# Side-chain replacements in a nanobody against an HTH cro/C1-type domain-containing protein

The starting design was a 126-residue nanobody (VHH) that sat against helices and loops of an HTH cro/C1-type domain-containing protein, using all three CDRs and part of its framework. Every complex described here was modelled, and every binding outcome was predicted rather than measured.

Target sequence: MVRLPLTPAEVERGQRLGALLRRARGERSMLDTALAAGVSPETLRKIETGRVATPAFPTIAAISDALGLSLDAVWAEISRPEPGTRTPGSDHHVQERLAS

Starting nanobody: EVQLVESGGGVVQPGGSLRLSCAASGFTFSDYETYWYRQAAGIERELIASISGDGIADYVDSVKGRFTISRDNSENTMYLQMNSLRAEDTGLYYCAKHRIPAEEITDGDPGDFDVWGQGTLVTVSS

Predicted complex (target, then binder):
């Protein structure tokens, strides 16, 4: 194993990334999505479940493109801790644009 | 020597069912994600289903709801139960394993590593 230990913040961000991608995929098959993004099925599964918490940028970009997500919106969602509410008030990136 | 041997193909009518088997040897079967591919005449092989070492299954949309992939790690065997078969399902069916163990796969893994046998022929015709 060549991976270094992750910080708690990196683990949490990876979990948010995985949840966001899984939600955006919705009813579309994981296998079709992996094929469209050019990644192995196990890679996509690990990313969606947070087991690969810090994917390389080209990997995130390919999956985001296959799912029709804006990279700026993805980063805004996953980089913020969410200590209670998902709102509020930031109107630069409406969270519903990322939602399933 | 790594080997994957497909069996269970045959001729069936539309709407029929078949169960394919893939017998594995020469590697630690439970450590690897494994796959079913199919190939119709004149077309490149098409990935249709995957199953992780611990049994998590996924399918392409064209077979979802009709096909079921499963594995028995104690018997080093993977299966494909095919129901509601259609003429479009006719082809040569292959199993394959991922190139490296599932725990070693990272975000940089470009895709599947194929260990192909002769395949098993499925013909759906009336």
């Amino acid at each position: 194993m060549v991976r270094l230990p992750l910080t708690p913040a990196e683990v949490e961000r990876g979990q948010r990334l995985g949840a966001l991608l899984r939600r955006a995929r919705g009813e579309r098959s994981m296998l079709d999505t992996a094929l469209a993004a050019g990644v192995s099925p196990e890679t996509l599964r690990k990313i969606e479940t947070g087991r690969v918490a810090t994917p390389a940028f080209p990997t995130i970009a390919a999956i985001s493109d296959a799912l029709g997500l804006s990279l700026d919106a993805v980063w805004a969602e996953i980089s913020r801790p969410e200590p209670g509410t998902r709102t509020p008030g930031s109107d630069h990136h409406v969270q519903e644009r990322l939602a399933s | 020597e790594v080997q994957l041997v497909e069996s269970g193909g045959g001729v069936v009518q539309p709407g029929g069912s078949l169960r394919l088997s893939c017998a594995a040897s020469g590697f630690t079967f439970s450590d690897y994600e494994t796959y079913w591919y199919r190939q119709a005449a004149g077309i490149e092989r098409e990935l249709i289903a995957s199953i992780s070492g611990d049994g998590i299954a996924d399918y392409v949309d064209s077979v979802k709801g009709r096909f079921t992939i499963s594995r028995d790690n104690s018997e080093n065997t993977m299966y494909l139960q095919m129901n509601s078969l259609r003429a479009e399902d006719t082809g040569l069916y292959y199993c394959a394993k991922h190139r490296i163990p599932a725990e070693e796969i990272t975000d940089g893994d470009p895709g599947d590593f194929d260990v192909w046998g002769q395949g098993t022929l499925v013909t759906v015709s009336s």

Numbering runs sequentially along each chain, with no antibody scheme, and residues belong to the binder unless marked as the target's.

Framework residues Leu47 and Val60, with Ser50 of CDR2, gathered around target Leu31. Glu33 and Asp58 formed salt bridges with target Arg45, and Tyr35 rested on target Pro41. In CDR3, Ala102 and Ile105 hydrogen-bonded through their backbones to target Lys46, while Thr106 and Asp107 reached target Thr43 and Thr59, respectively. Each design was built from and compared with the reference, the best design up to that point.

## Pro110Val

Pro110 in CDR3 had no steady contact with the target. With valine there, predicted binding was about the same, and the starting design remained the reference. Val110 only brushed target Gly38, Val39 and Ser40, probably too lightly to matter.

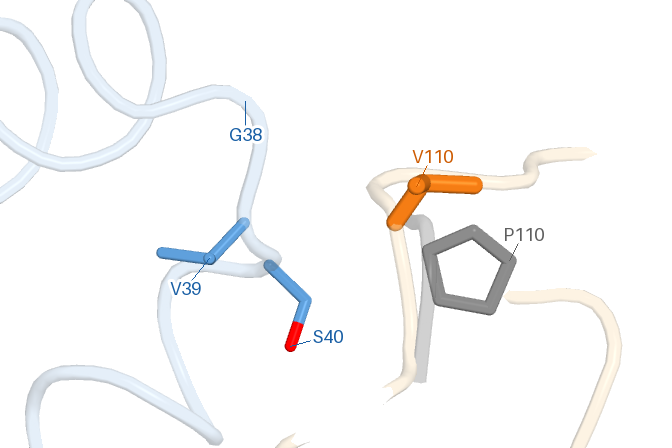
Pro110Val beside target Gly38, Val39 and Ser40, with the old side chain gray, the new one orange and target residues blue. Throughout, dashed lines are the polar contacts of just the one model drawn; some don't hold up in repeat predictions, and the text doesn't count them.

## His98Val, Asp107Ser, Asp109Gly and Asp112Glu

In CDR3, His98, Asp109 and Asp112 grazed target Ser40, and Asp109 also grazed target Thr43. Asp107 lay against target Val52 and Pro55 and hydrogen-bonded with target Ala56 and Thr59. The design came out behind in the prediction and was dropped. It could not be placed reliably on the target, and no single replacement could be blamed.

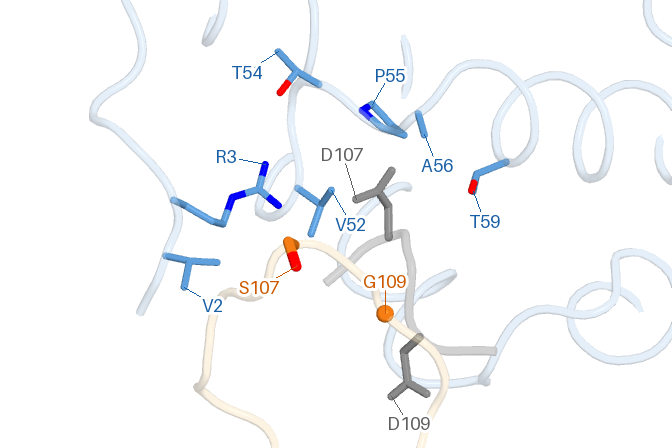
Asp107Ser and Asp109Gly laid onto the reference pose, with target Val52, Pro55, Ala56 and Thr59.

## Asp107His

Asp107, whose side chain hydrogen-bonded to the backbone of target Ala56, was replaced alone. By the model, the histidine design was less likely to bind, and the reference stood. Its placement was uncertain, but a bulkier ring may have been unable to reproduce the compact carboxylate's bond.

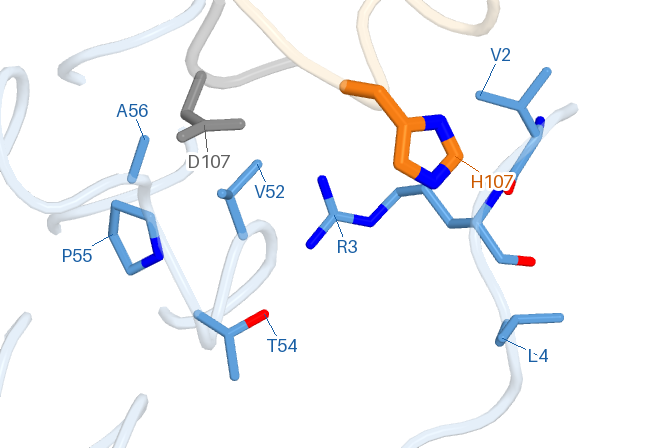
Asp107His laid onto the reference pose, near target Val52, Thr54, Pro55 and Ala56.

## His98Asp

His98, at the start of CDR3, made only glancing contact with target Ser40. Predicted binding was weaker with aspartate, and the design was set aside. No dependable binding geometry emerged to explain the loss.

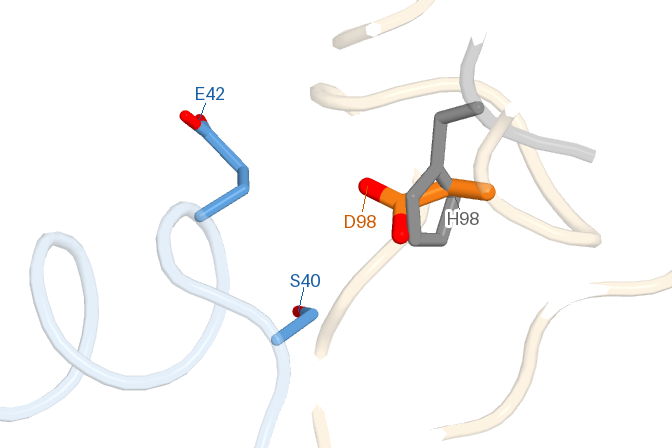
His98Asp with target Ser40 and Glu42.

## Gly53Ser

Gly53 in CDR2 made no lasting target contact. The serine design came out ahead in the prediction and became the reference. Ser53 made no lasting contact either, so the contacts did not explain the gain. Serine is less flexible than glycine and may have steadied the loop.

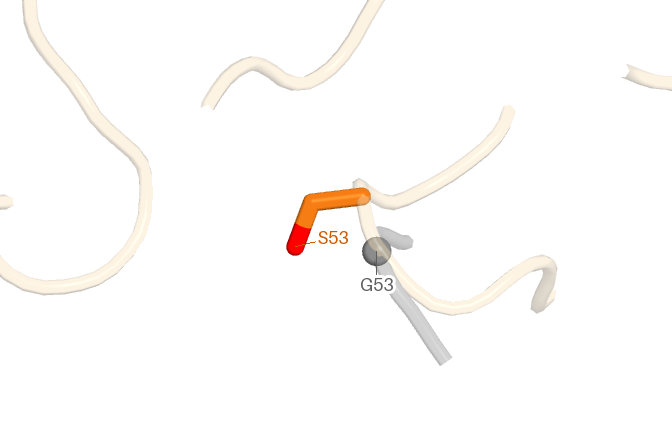
Gly53Ser, with no target residue close enough to be drawn.

## Thr106Ile

The backbone of Thr106 in CDR3 hydrogen-bonded to target Thr43. With isoleucine, the modelled interface deteriorated, leaving the reference unchanged. Ile106 merely skimmed target Arg3, and both the bond to target Thr43 and the backbone bond from Asp107 to target Thr59 disappeared. The loop had probably shifted locally.

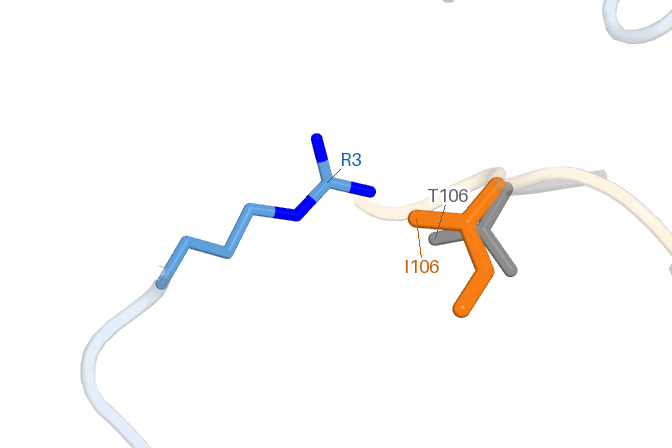
Thr106Ile with target Arg3.

## Ile105Leu

Ile105 in CDR3 nestled against target Glu42 and Thr43 and bonded through its backbone to target Lys46. Leucine made binding less likely, by the model, and was not kept. Of these contacts, Leu105 retained only target Glu42, although Asp58 newly met target Leu31. Since the two side chains are isomers, the position of the branch seemed to matter.

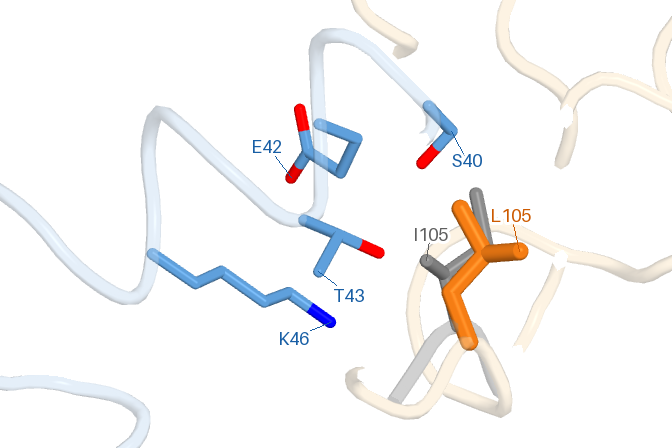
Ile105Leu with target Ser40, Glu42, Thr43 and Lys46.

## His98Asp, Thr106Ile, Asp109Ala and Pro110Val

In the reference, Thr106 bonded to target Thr43, while His98, Asp109 and Pro110 made faint contacts at or around target Ser40. Predicted binding was stronger with all four replaced, and this design became the reference.

Val110 lay against target Gly38 and formed a backbone-to-backbone hydrogen bond with it. Asp98 had no steady contact, and Ile106 and Ala109 touched the target only lightly. The backbone of the unchanged Gly108 gained bonds to target Ser40 and Thr43. Asp107 left target Pro55 and Ala56 and now bonded to target Thr59 through its side chain instead of its backbone.

CDR3 appeared to have settled along the target's Gly38 to Ser40 loop. Three of these replacements had been neutral or harmful alone, which suggested that their effects depended on their neighbours. This comparison could not credit any one of the four.

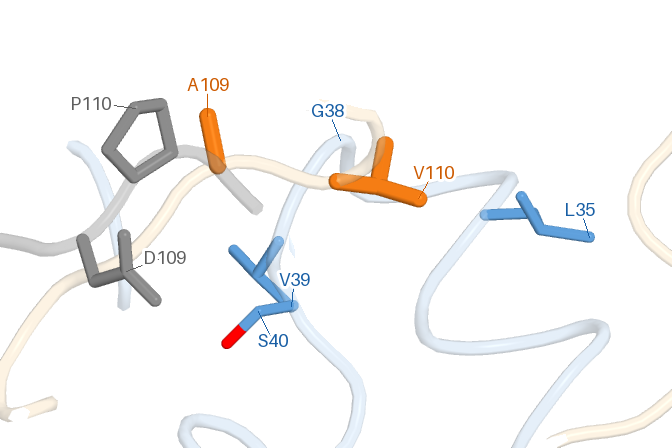
Pro110Val and Asp109Ala with target Leu35, Gly38, Val39 and Ser40, the old binder laid onto the new pose.

## Phe113Ile

Phe113, near the end of CDR3, had no stable target contact. The isoleucine design fell far behind in the prediction and was discarded. Ile113 had no stable contact either. Asp58 gained contact with target Leu31, but Gly108 and Val110 lost their backbone bonds to the target. The aromatic ring may have supported the loop's shape from within the nanobody.

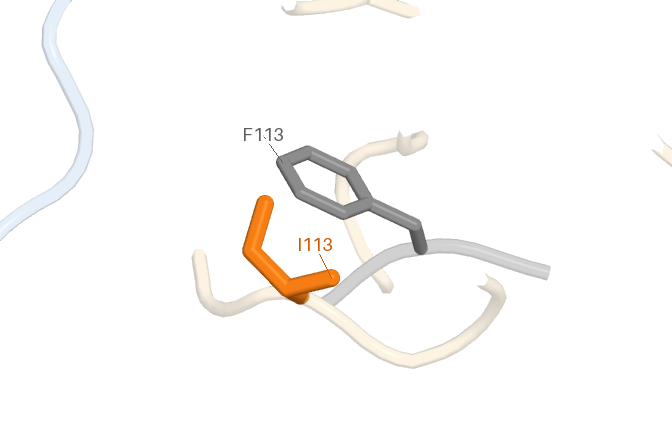
Phe113Ile, with no target residue near enough to be drawn.

## Glu103Tyr

Glu103 in CDR3 just reached target Lys46. With tyrosine, predicted binding was far weaker, and the reference held. Tyr103 found no steady partner and the binder shifted, separating Ser50 from target Leu31 and Ile105 from target Glu42, and breaking the salt bridge from Asp58 to target Arg45. A negative charge near the lysine may have helped orient the binder.

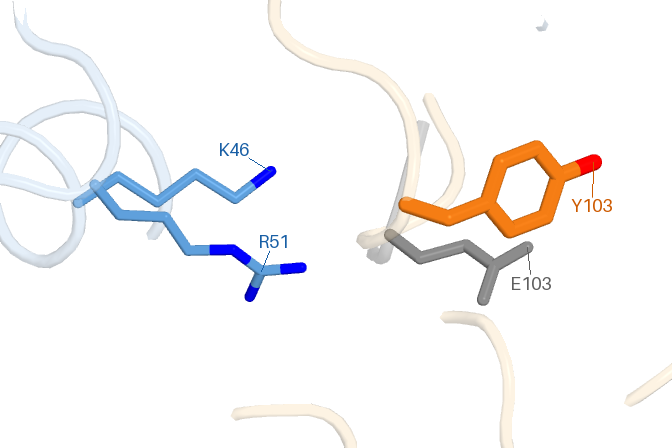
Glu103Tyr with target Lys46 and Arg51.

## Val110Pro

Val110, which touched target Gly38 and bonded to its backbone, was returned to proline. The modelled interface deteriorated, so valine stayed. Pro110 lay against target Gly38 and Val39 but made no hydrogen bond, plausibly because proline lacks a backbone NH. This reversal isolated a contribution from Val110 in the remodelled loop.

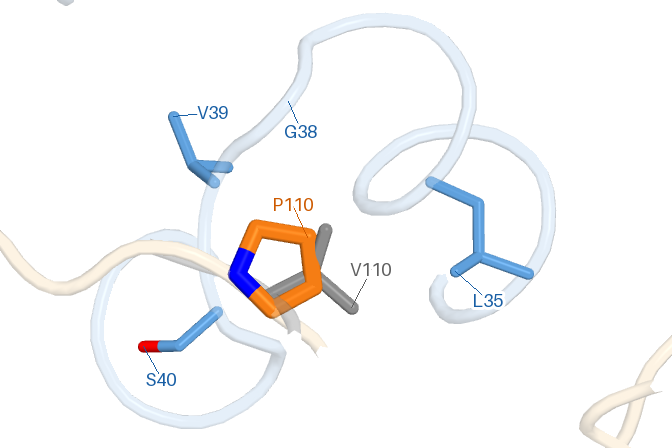
Val110Pro with target Leu35, Gly38, Val39 and Ser40.

## Gly108Leu

Gly108 in CDR3 held target Ser40 and Thr43 through backbone hydrogen bonds. The leucine design was more likely to bind, by the model, and became the reference. Leu108 kept those bonds, added another to target Ser40 and pressed against that residue. Asp107 also closed onto target Thr59, and Val110 onto target Val39. Leucine probably added contact surface while restraining a flexible backbone.

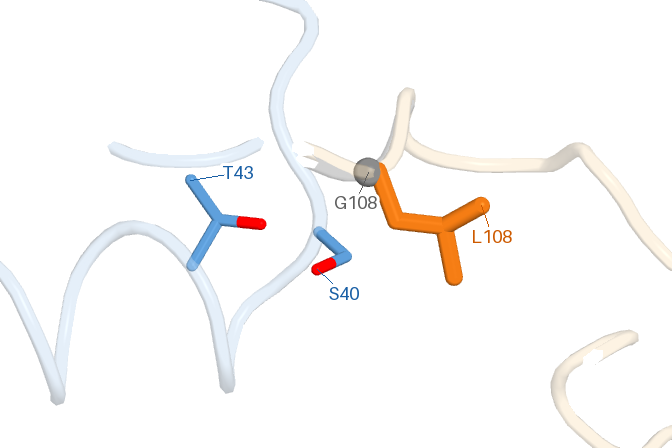
Gly108Leu with target Ser40 and Thr43.

## Ser50Asp

Ser50 in CDR2 sat against target Leu31. Aspartate left predicted binding far weaker and was rejected. The model gave no trustworthy arrangement, but burying a charge against a leucine would be expected to be costly.

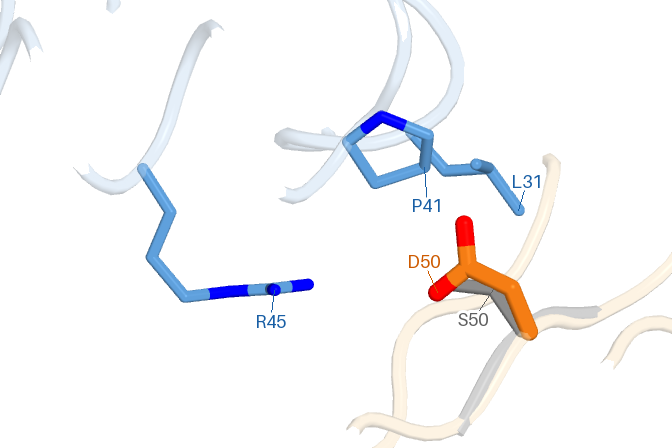
Ser50Asp laid onto the reference pose, with target Leu31, Pro41 and Arg45.

## Glu103Tyr with Leu108 present

In the current reference, the backbone of Glu103 hydrogen-bonded to target Lys46. Tyrosine again came out far behind in the prediction and was not adopted. This time the binder's position was unresolved. Both results fitted a preference for an acidic residue here, or a poor tolerance of a large ring.

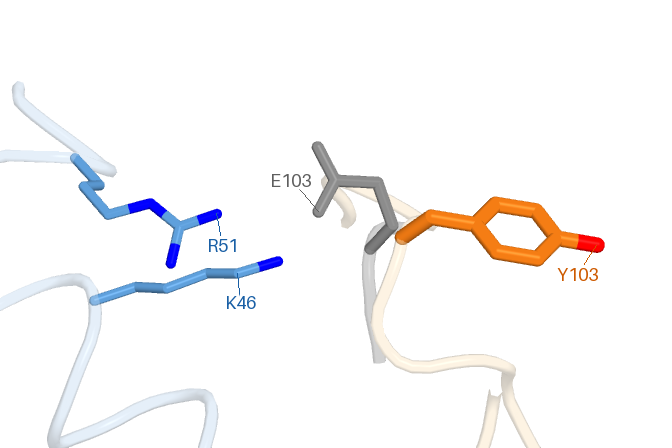
Glu103Tyr laid onto the reference pose, near target Lys46 and Arg51.

## Val110Tyr

Val110 now contacted target Leu35, Gly38 and Val39 and still bonded to the backbone of target Gly38. With tyrosine, the design was less likely to bind, by the model, and valine was retained. Tyr110 preserved all these contacts, so they did not explain the decline. The smaller side chain may simply have fitted more comfortably.

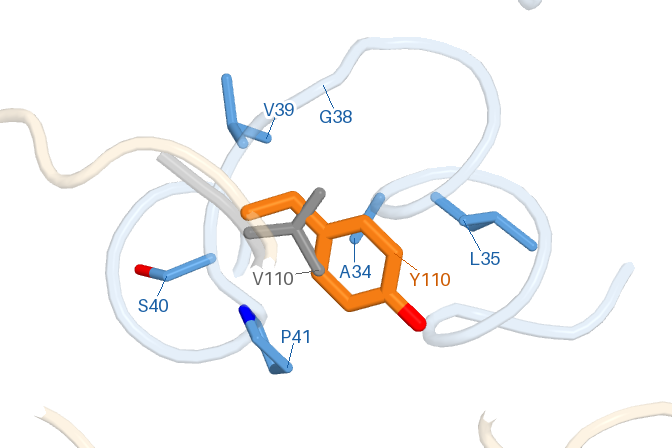
Val110Tyr with target Leu35, Gly38, Val39 and Pro41.

## Ala57Pro, Ala102Ser, Ala109Asp and Val110Pro

Ala57 in CDR2 had no steady contact, whereas Ala102 met target Glu42 and bonded to target Lys46. Ala109 skimmed the target's Gly38 to Ser40 loop, where Val110 was anchored. The modelled interface deteriorated sharply, and the design was dropped. No reliable complex was obtained. Val110Pro had been harmful alone and probably contributed, but the others' shares were unknown.

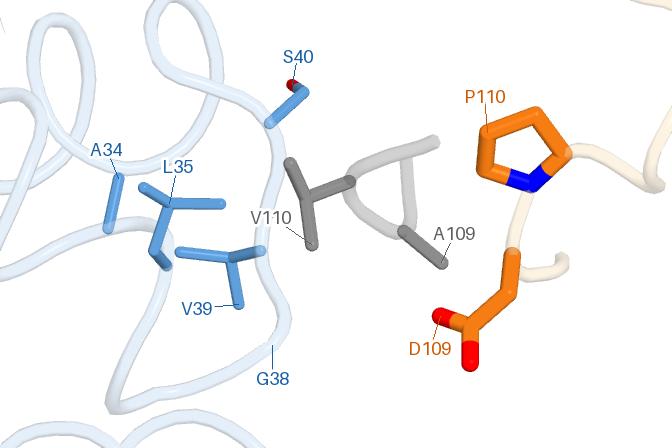
Ala109Asp and Val110Pro laid onto the reference pose, with target Leu35, Gly38, Val39 and Ser40.

## Tyr35Gln, Ser52Tyr, Ala102Phe and Asp107Glu

These replacements spanned all three CDRs. Tyr35 rested on target Pro41, Ser52 brushed target Arg45, Ala102 met target Glu42 and Lys46, and Asp107 held target Thr59. Predicted binding was much weaker, and the reference stood. The binder could not be positioned with confidence. Several contact sites may have been disturbed at once, and their effects could not be separated.

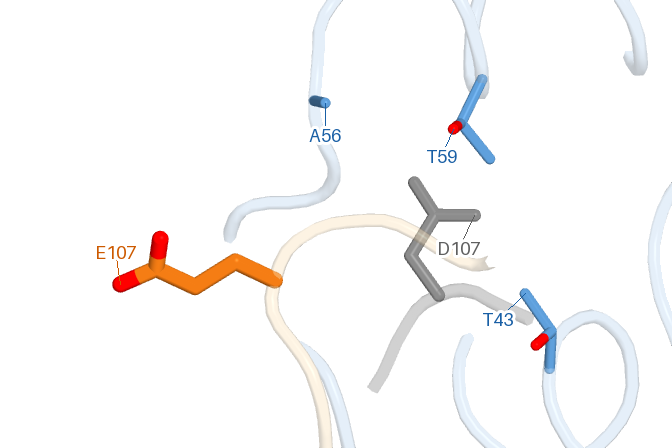
Asp107Glu laid onto the reference pose, with target Thr43, Ala56 and Thr59.

## Tyr35Asp

Tyr35 in CDR1, the partner of target Pro41, was replaced alone. By the model, the aspartate design was far less likely to bind, and it was discarded. Its contacts could not be established. Aromatic rings stack well against proline, and a short, charged side chain probably could not supply that surface.

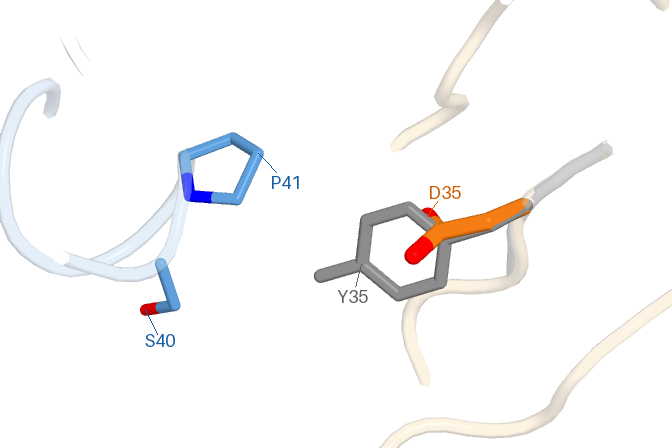
Tyr35Asp laid onto the reference pose, with target Ser40 and Pro41.

## Phe29Leu, Asp98Asn, Leu108Gly and Ala109Asp

Phe29 in CDR1 and Asp98 had no steady contacts. Leu108 held target Ser40 and Thr43, and Ala109 lightly touched the target's Gly38 to Ser40 loop. The design came out far behind in the prediction and was not kept.

Leu29 had no steady contact, and Asn98 grazed target Ser40. Gly108 only brushed target Ala56 and Thr59, while the Asp109 backbone took over the bond to target Thr43. Glu33 gained contact with target Glu42, but Ser50, Ala102 and Glu103 lost contacts. CDR3 seemed to have slipped along the target, although no single replacement could be held responsible.

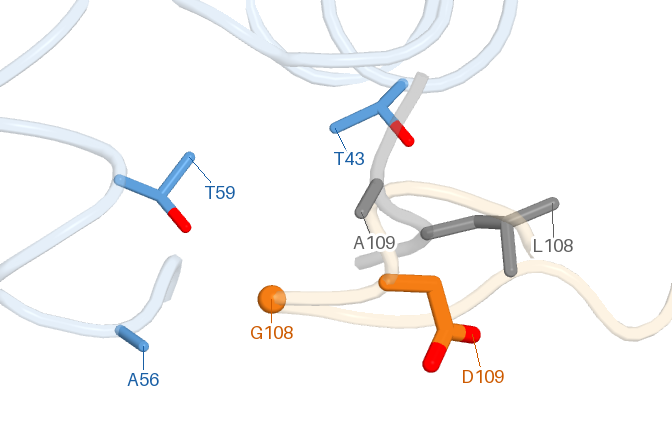
Leu108Gly and Ala109Asp with target Thr43, Ala56 and Thr59, the old binder laid onto the new pose.

## The resulting design

The best design carried Gly53Ser, His98Asp, Thr106Ile, Gly108Leu, Asp109Ala and Pro110Val. It came out far ahead of the starting design in the prediction, and its interface was modelled with moderate confidence.

Final nanobody: EVQLVESGGGVVQPGGSLRLSCAASGFTFSDYETYWYRQAAGIERELIASISSDGIADYVDSVKGRFTISRDNSENTMYLQMNSLRAEDTGLYYCAKDRIPAEEIIDLAVGDFDVWGQGTLVTVSS

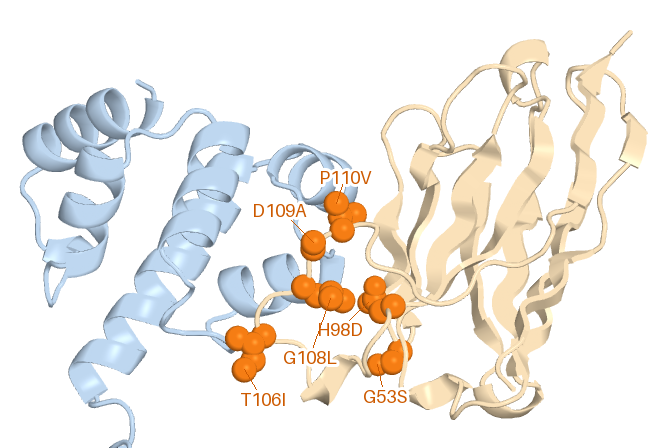
The whole final complex, with the target pale blue, the binder pale orange and side chains that differ from the start as orange spheres.

## What this target wants from a binder

The predictions favored a CDR3 whose backbone hydrogen-bonded to target Gly38, Ser40, Thr43 and Lys46. Aliphatic side chains suited this arrangement: leucine over glycine at 108, valine over proline or tyrosine at 110, and isoleucine over leucine at 105. The model also preferred acidic Glu103 near target Lys46 and Asp107 beside target Thr59. Phe113 and Ser53 were favored without steady target contact, perhaps because they shaped the loops.

Elsewhere, the predictions favored aromatic Tyr35 on target Pro41 and small, neutral Ser50 against target Leu31. Leu47 and Val60 also covered that leucine, and Glu33 and Asp58 paired with target Arg45, although these four were never varied.

The predictions argued against aspartate facing target Leu31 or Pro41, tyrosine at 103, histidine at 107, and proline where the backbone had to donate a hydrogen bond. They also favored judging CDR3 replacements in combination, since some that lost alone belonged to the best design.